The starting design is a 73-residue minibinder against lipoprotein LpqN from Pseudonocardiaceae.

Target sequence: MTELIKGSSPDAIPDVRIDLPPGFAEEPVVGGPDVENSVRLFGRFEVGAERVPATFSLAVVELVPQELVDDGERASDPRVVAEALRMRYRSRRPNADARVVQLAIGPALAATTAGEYRLPPEMRGHPFEEVRPVYRVEVQIPAPDGRHVVLVDVTTEREAGWTTITEETVRIANSIHLSRE

Starting sequence: FTEEEIEKIVSKLNKIGKKLAKQLYGEEVDVLVALSLDPENDRADVTFYFLDKDEVTLFPLTVDVDVNEDFLN

Predicted structure:
């Protein structure tokens, strides 16, 4: 399912074209900061014969120039930006498997991380916390404009489906095309 | 659920989301919530979307929640 997510401003975050998996269910969100000047897509899907559930998010964010970009004004070769993103990701999450991959629109960081979290008791009506696993796939794609990064994040709580989710996430990321209006 | 009850649910979920963000990130980040209510069974599916303040990192997380009288109060 091809989706066009329009940039919201003339100043302008690029429009995003993306091929979403069949049965993708977009989720409207509440709370948090006002997001009028951003491209964001949130939703859920299932993949594979086992119908592994996955939670999806996409955002287009500004690249922070001096921290992630060589200040030679020639903006960053996308390969250099992708490697800087990988190094930053590894610095923050040293147990992640993070690598630069080649997508149709250019080089990108692809990373996988396994973790867990504790659900507070008030969510389940119990006196006890529940410990839940989370398996994450993240793709960070420097935009050709040298000013933005596309973030694609997918999680699942099923370890057995993590490889399938990773493969689908990379396929989705590889379907991304950016345009200005 | 009434509009007032939905506002209470969202307010509580934002607080819980900030706690979860501390577990996952070690710090507070912005939290967005998607909510699918099932009032006949006092349940909801809740998805948290955690955003870094610089919007460099996203982290989507879906959980089911028991939404009952104790949760609302």
């Amino acid at each position: 399912m091809t989706e066009l997510i329009k940039g919201s401003s003339p100043d302008a975050i690029p429009d995003v074209r993306i091929d979403l998996p069949p049965g993708f269910a977009e989720e409207p969100v509440v709370g948090g900061p006002d997001v009028e000047n951003s491209v964001r897509l949130f939703g859920r899907f299932e993949v594979g014969a086992e119908r592994v559930p996955a939670t999806f998010s996409l955002a287009v964010v500004e690249l922070v120039p001096q921290e992630l970009v060589d200040d030679g004004e020639r903006a960053s070769d996308p390969r250099v930006v992708a490697e800087a993103l990988r190094m930053r990701y590894r610095s923050r999450r040293p147990n992640a498997d993070a690598r630069v991959v080649q997508l149709a629109i250019g080089p990108a960081l692809a990373a996988t991380t396994a973790g867990e979290y504790r659900l507070p008791p008030e969510m389940r009506g119990h006196p006890f916390e529940e410990v839940r696993p989370v398996y994450r796939v993240e793709v960070q794609i420097p935009a050709p404009d040298g000013r933005h990064v596309v973030l694609v994040d997918v999680t699942t709580e099923r370890e057995a489906g993590w490889t399938t989710i990773t493969e689908e996430t990379v396929r989705i990321a590889n379907s991304i095309h950016l345009s200005r209006e | 659920f009434t509009e007032e009850e939905i506002e209470k649910i969202v307010s509580k979920l934002n607080k819980i989301g900030k706690k979860l963000a501390k577990q996952l990130y070690g710090e507070e980040v912005d939290v967005l919530v998607a909510l699918s209510l099932d009032p006949e069974n006092d349940r909801a599916d809740v998805t948290f979307y955690f955003l870094d303040k610089d919007e460099v990192t996203l982290f989507p997380l879906t959980v089911d929640v028991d939404v009952n009288e104790d949760f609302l109060n």

The binder's first strand pairs with the backbone of target Val30 and Gly32, and its second reaches target Glu27, Phe42 and Arg44. Its third strand lies across the target's sheet, while its first helix meets the target segment from Tyr117 to Met123. All structures and effects on binding here are computational judgments from a prediction model, not measurements. Each variant alters the working design, meaning the best binder so far.

## Variant 1

Q: What does changing proline 60 to glycine in the third strand do?

A: The modelled interface improves, and Gly60 is kept. Proline's packing against target residues 55 to 57 disappears, but the backbone keeps its hydrogen bond to target Thr155 and adds one to Asp153. Glycine's flexibility and free amide hydrogen may allow this.

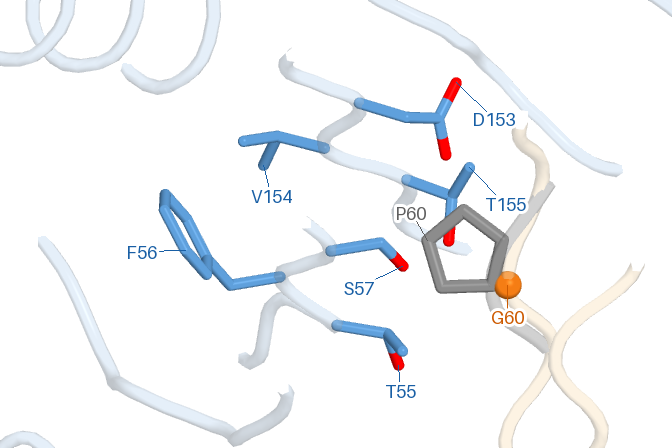
Proline 60 (old, gray) to glycine (new, orange), with target Thr55, Asp153 and Thr155 in blue. Only one of the repeated predictions is pictured each time, with dashes for its possible hydrogen bonds; some don't hold up in repeat predictions, and the text doesn't count them.

## Variant 2

Q: How do leucine 13 to methionine, threonine 57 to phenylalanine and leucine 58 to methionine fare together?

A: They rank lower and are dropped. Helical Met13 still touches target Met123. In the third strand, Phe57 gains target Arg136 and Glu138, while Met58 trades target Leu151 for Phe42. Added contacts alone do not ensure improvement.

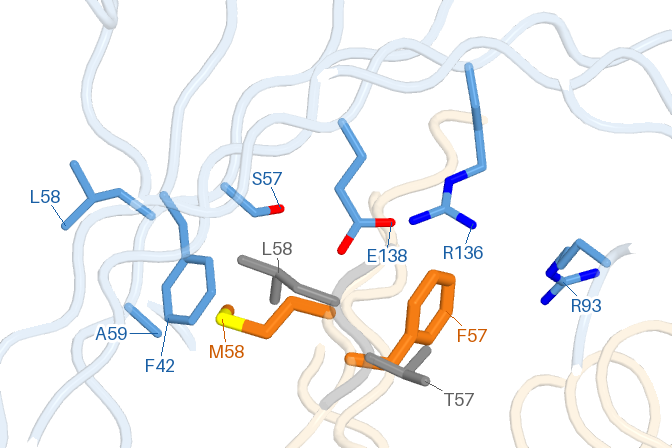
Leucine 58 to methionine and threonine 57 to phenylalanine, near target Phe42 and Arg136.

## Variant 3

Q: What follows from helical glutamine 23 to leucine with loop lysine 53 to arginine?

A: The pair is predicted to destabilize the complex greatly, leaving no reliable placement. Leucine cannot reproduce Gln23's hydrogen bond to the target Arg118 backbone, a plausible cause, although replacing Lys53 beside target Val61 may contribute.

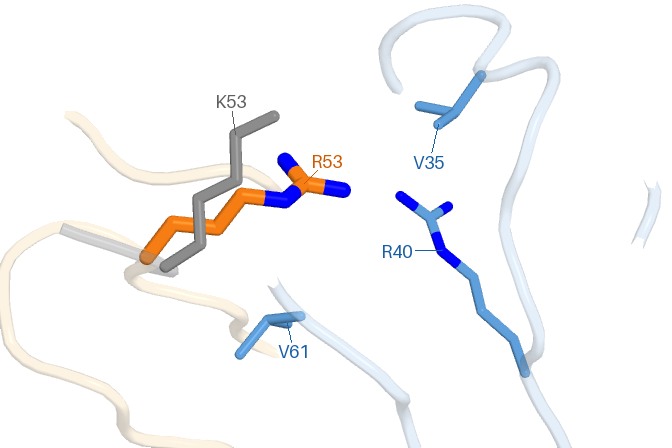
Lysine 53 to arginine, near target Val35, Arg40 and Val61.

## Variant 4

Q: What about tyrosine 49 to phenylalanine, valine 56 to alanine and leucine 61 to histidine?

A: This variant ranks far lower, and its binding position is uncertain. In the working design, Tyr49 hydrogen-bonds to target Glu27, Val56 touches target Leu151, and Leu61 meets target Tyr117 and Val134. Reduced nonpolar packing along the third strand could be responsible.

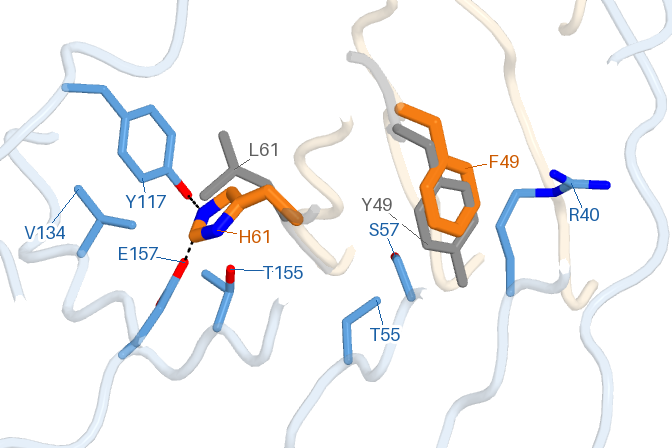
Tyrosine 49 to phenylalanine and leucine 61 to histidine, near target Thr55, Tyr117 and Val134.

## Variant 5

Q: How does tyrosine 49 to phenylalanine, in the second strand, fare alone?

A: Predicted affinity is essentially unchanged, and Tyr49 stays. Hydrogen bonds to target Glu27 and Gly43 vanish, but the ring still rests on target Phe42. The hydroxyl appears dispensable, which points toward the other substitutions in variant 4.

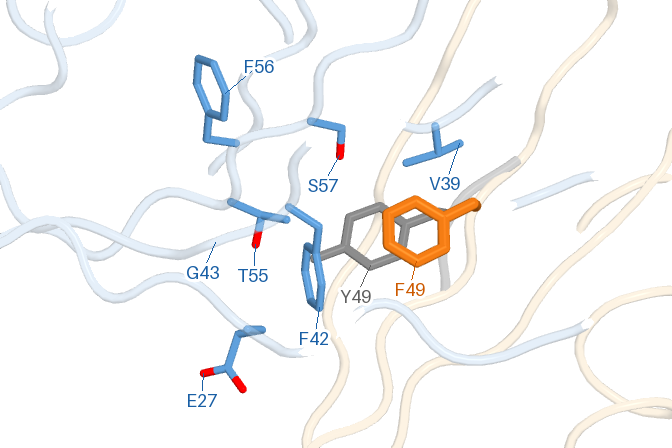
Tyrosine 49 to phenylalanine, near target Glu27, Phe42 and Gly43.

## Variant 6

Q: What is the effect of phenylalanine 59 to tyrosine in the third strand?

A: It is expected to reduce affinity, so Phe59 remains. The ring keeps target Val134 and Arg136 but loses Thr155, suggesting that the added hydroxyl fits poorly against this sheet.

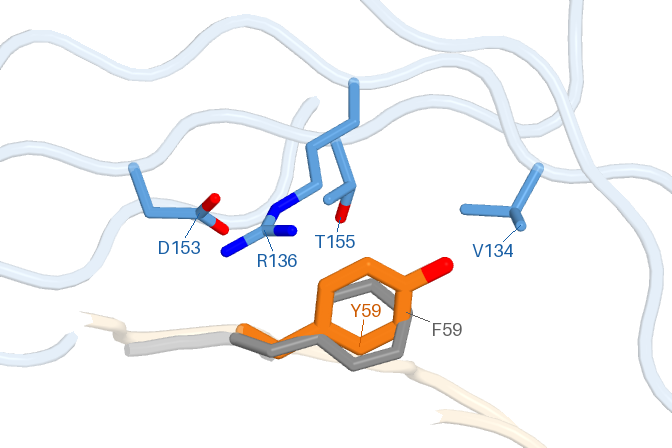
Phenylalanine 59 to tyrosine, near target Val134, Arg136 and Thr155.

## Variant 7

Q: What happens when glutamine 23 to leucine, tyrosine 49 to phenylalanine and lysine 53 to arginine are combined?

A: The modelled interface deteriorates sharply, with no dependable arrangement. This echoes variant 3, again possibly through losing Gln23's bond to target Arg118, since Phe49 alone is tolerated.

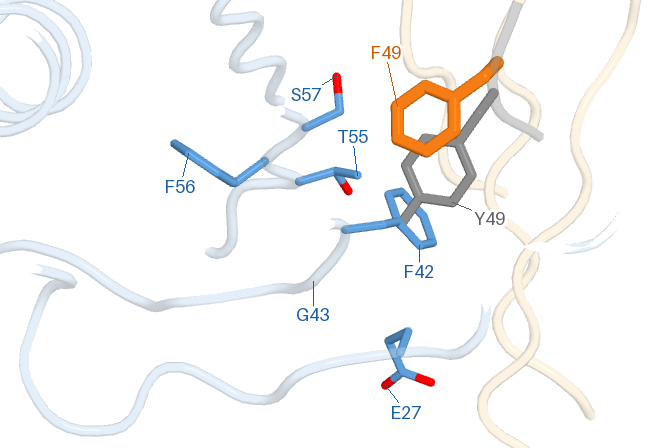
Tyrosine 49 to phenylalanine, beside target Glu27, Phe42 and Thr55.

## Variant 8

Q: Where do glutamine 23 to phenylalanine, leucine 32 to threonine and leucine 51 to methionine rank?

A: Far lower, without a trustworthy docked structure. Gln23's amide is again removed, and threonine offers less nonpolar surface where Leu32 meets target Val29 and Phe42. Leu51 only grazes the target, but no substitution can be singled out.

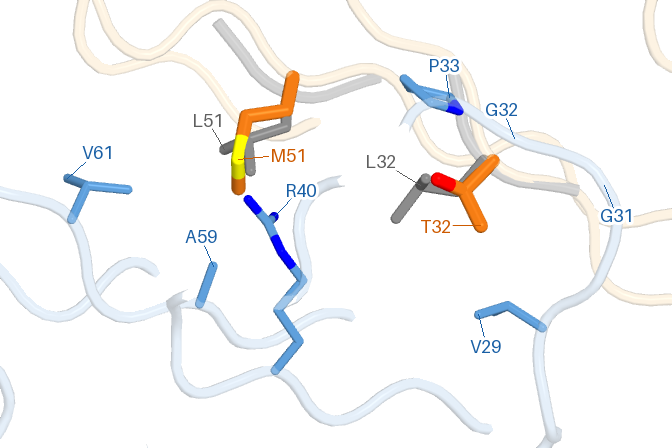
Leucine 32 to threonine and leucine 51 to methionine, near target Val29, Arg40 and Ala59.

## Variant 9

Q: What comes of three strand substitutions, leucine 32 to phenylalanine, valine 56 to leucine and aspartate 66 to phenylalanine?

A: They are expected to enhance affinity, and all join the working design. Phe32 retains leucine's contacts and adds target Pro33 and Arg40, Leu56 shifts from target Leu151 to Pro65, and Phe66 keeps aspartate's partners. Phe32's broader surface may help, though credit is shared.

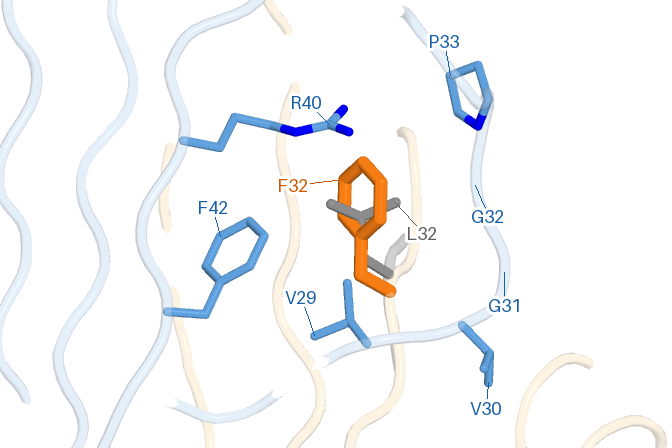
Leucine 32 to phenylalanine, near target Pro33, Arg40 and Phe42.

## Variant 10

Q: How do asparagine 14 to isoleucine, alanine 34 to serine and leucine 58 to isoleucine compare?

A: The set is superior by the score and is carried forward. First-strand Ser34 adds a hydrogen bond to the target Pro28 backbone, and binder Leu56's backbone gains one to target Gln140. These may outweigh Ile58's loss of target Val152 and Asp153. Helical Ile14 remains peripheral.

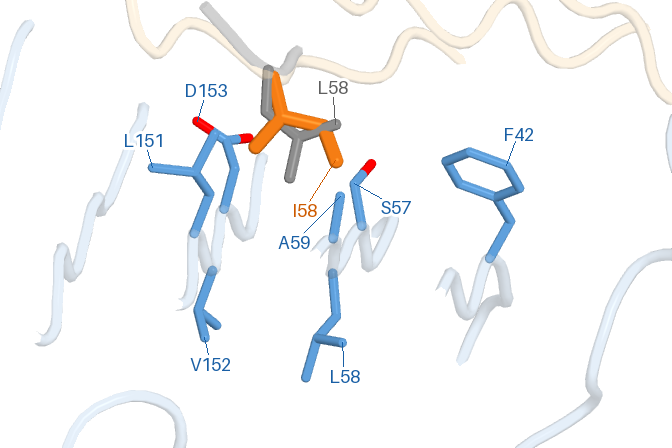
Binder leucine 58 to isoleucine, near target Ser57, Ala59 and Leu151.

## Variant 11

Q: What results from leucine 13 to serine, aspartate 30 to asparagine and leucine 56 to glutamate?

A: The modelled interface deteriorates. Glu56 forms a salt bridge with target Arg88, but binder positions 55 and 56 lose their backbone bonds to target Arg88 and Gln140, perhaps a poor exchange. Ser13 loses a faint contact with target Met123, while Asn30 keeps target Pro33.

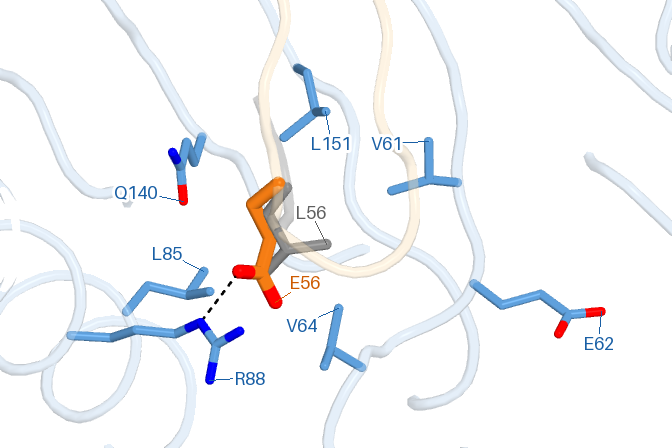
Leucine 56 to glutamate, near target Val64, Leu85 and Arg88.

## Variant 12

Q: What does aspartate 30 to glutamate do in the first strand?

A: The ranking hardly moves, and Asp30 stays. Both acids lie against target Pro33, so the extra length apparently adds nothing.

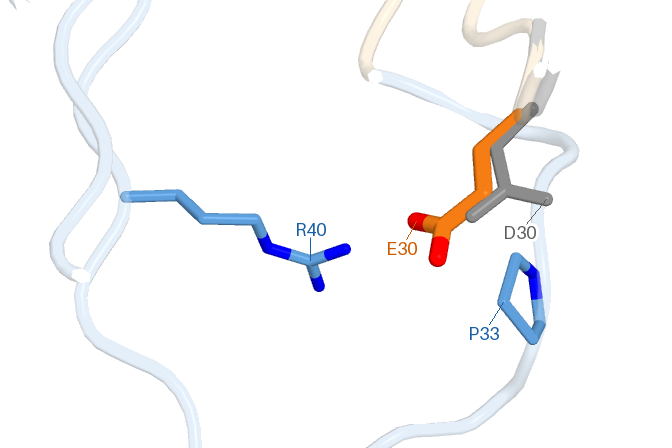
Aspartate 30 to glutamate, near target Pro33 and Arg40.

## Variant 13

Q: How do leucine 13 to glutamine, aspartate 54 to glutamate and valine 63 to isoleucine fare?

A: They are inferior by the score. Gln13 and Glu54 preserve existing contacts, and third-strand Ile63 adds target Tyr117. Losses elsewhere may matter more: binder Phe32, Thr47 and Tyr49 release target Arg40, Glu27 and Phe42, respectively.

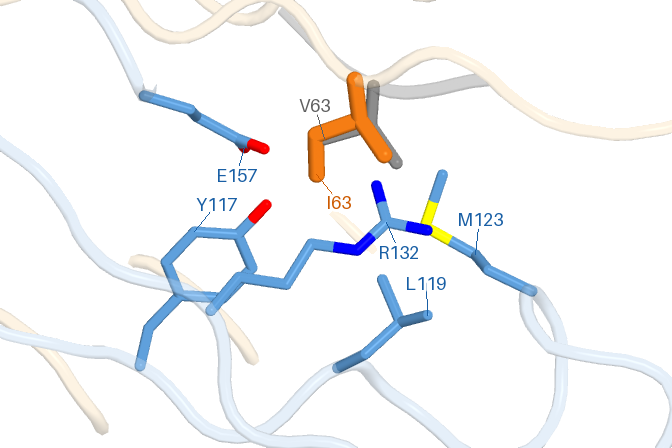
Valine 63 to isoleucine, near target Tyr117, Leu119 and Met123.

## Variant 14

Q: What about threonine 57 to serine with aspartate 64 to threonine, both in the third strand?

A: The pair is predicted to stabilize the complex and is adopted. Binder Ser57 only brushes the target, and Thr64 and Phe66 let go of target Arg124, with Phe66 also losing its bond to Met123. Meanwhile, the helix gains packing against target Tyr117, Pro120 and Glu122, which may explain the improvement.

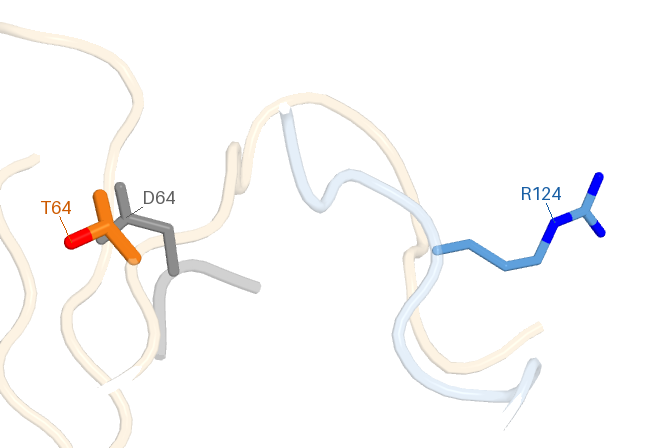
Aspartate 64 to threonine, with target Arg124.

## Variant 15

Q: What is the effect of leucine 24 to phenylalanine in the first helix?

A: Expected affinity is about the same, so Leu24 remains. Leucine skims target Glu116 and Tyr117, whereas the ring rests against Tyr117, without evident benefit.

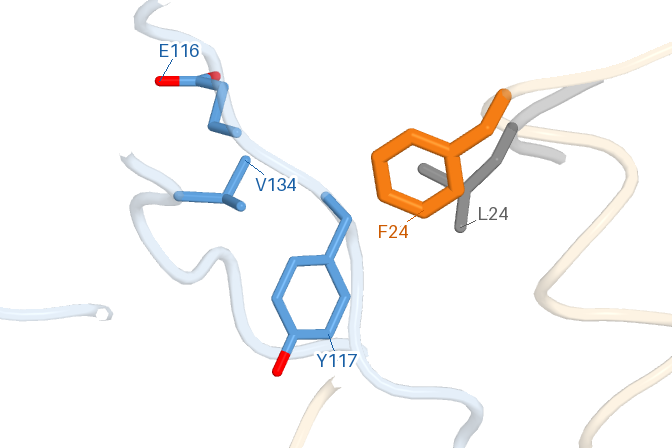
Leucine 24 to phenylalanine, near target Glu116 and Tyr117.

## Variant 16

Q: Where does tyrosine 49 to phenylalanine rank when paired with leucine 51 to aspartate?

A: Lower than the working design. Second-strand Asp51 exchanges packing on target Ala59 for a salt bridge with Arg40, and binder positions 47 and 49 lose hydrogen bonds to target Glu27. Since Phe49 is neutral in an earlier design, the new charge is the likelier cause.

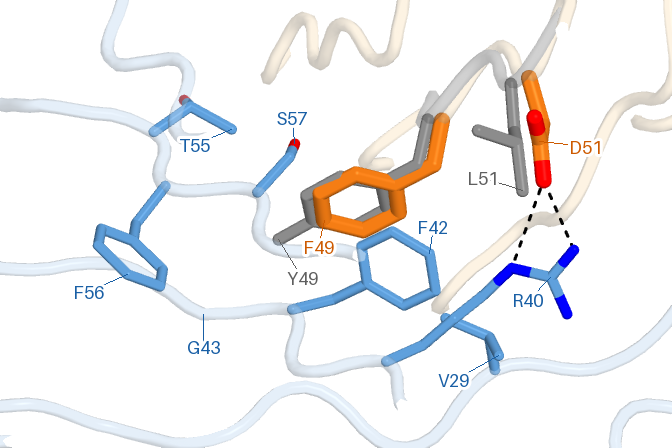
Tyrosine 49 to phenylalanine and leucine 51 to aspartate, near target Arg40 and Phe42.

## Variant 17

Q: What follows from glutamate 69 to aspartate in a loop?

A: The modelled interface holds steady, and Glu69 stays. Glutamate has no lasting target contact and aspartate merely grazes target Arg124, consistent with a peripheral position.

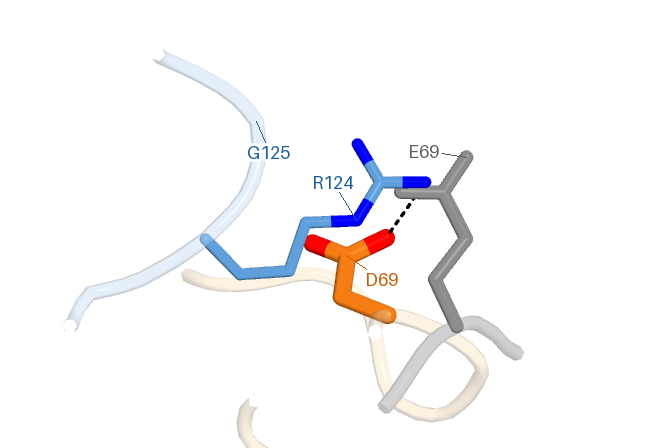
Glutamate 69 to aspartate, near target Arg124 and Gly125.

## What this target wants

The best design combines variants 1, 9, 10 and 14. It ranks far higher than the start, and its interface is confidently predicted.

Final sequence: FTEEEIEKIVSKLIKIGKKLAKQLYGEEVDVFVSLSLDPENDRADVTFYFLDKDELSIFGLTVTVFVNEDFLN

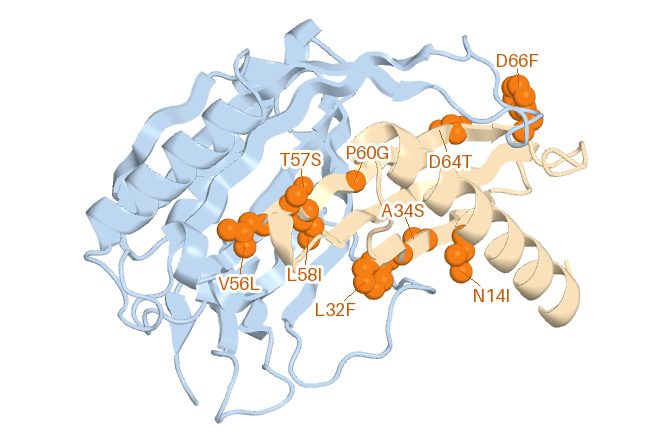
The final complex, with the target pale blue, the binder pale orange and substituted side chains as orange spheres.

The predictions favor a third strand that lays nonpolar Ile58, Phe59 and Leu61 against the target's sheet, with Gly60 hydrogen-bonding through its backbone. On the first strand, they favor backbone pairing at positions 31 and 33, flanked by a large nonpolar residue at 32 and a small hydroxyl-bearing one at 34, although both substitutions are supported only in combination. Position 49 accepts either aromatic ring tested against target Phe42. In the helix, Gln23 seems worth preserving, since every combination replacing it ranks far lower.

The predictions disfavor tyrosine at binder position 59 and, less certainly, histidine at 61 or acids at 51 and 56, even when those acids form salt bridges with target arginines.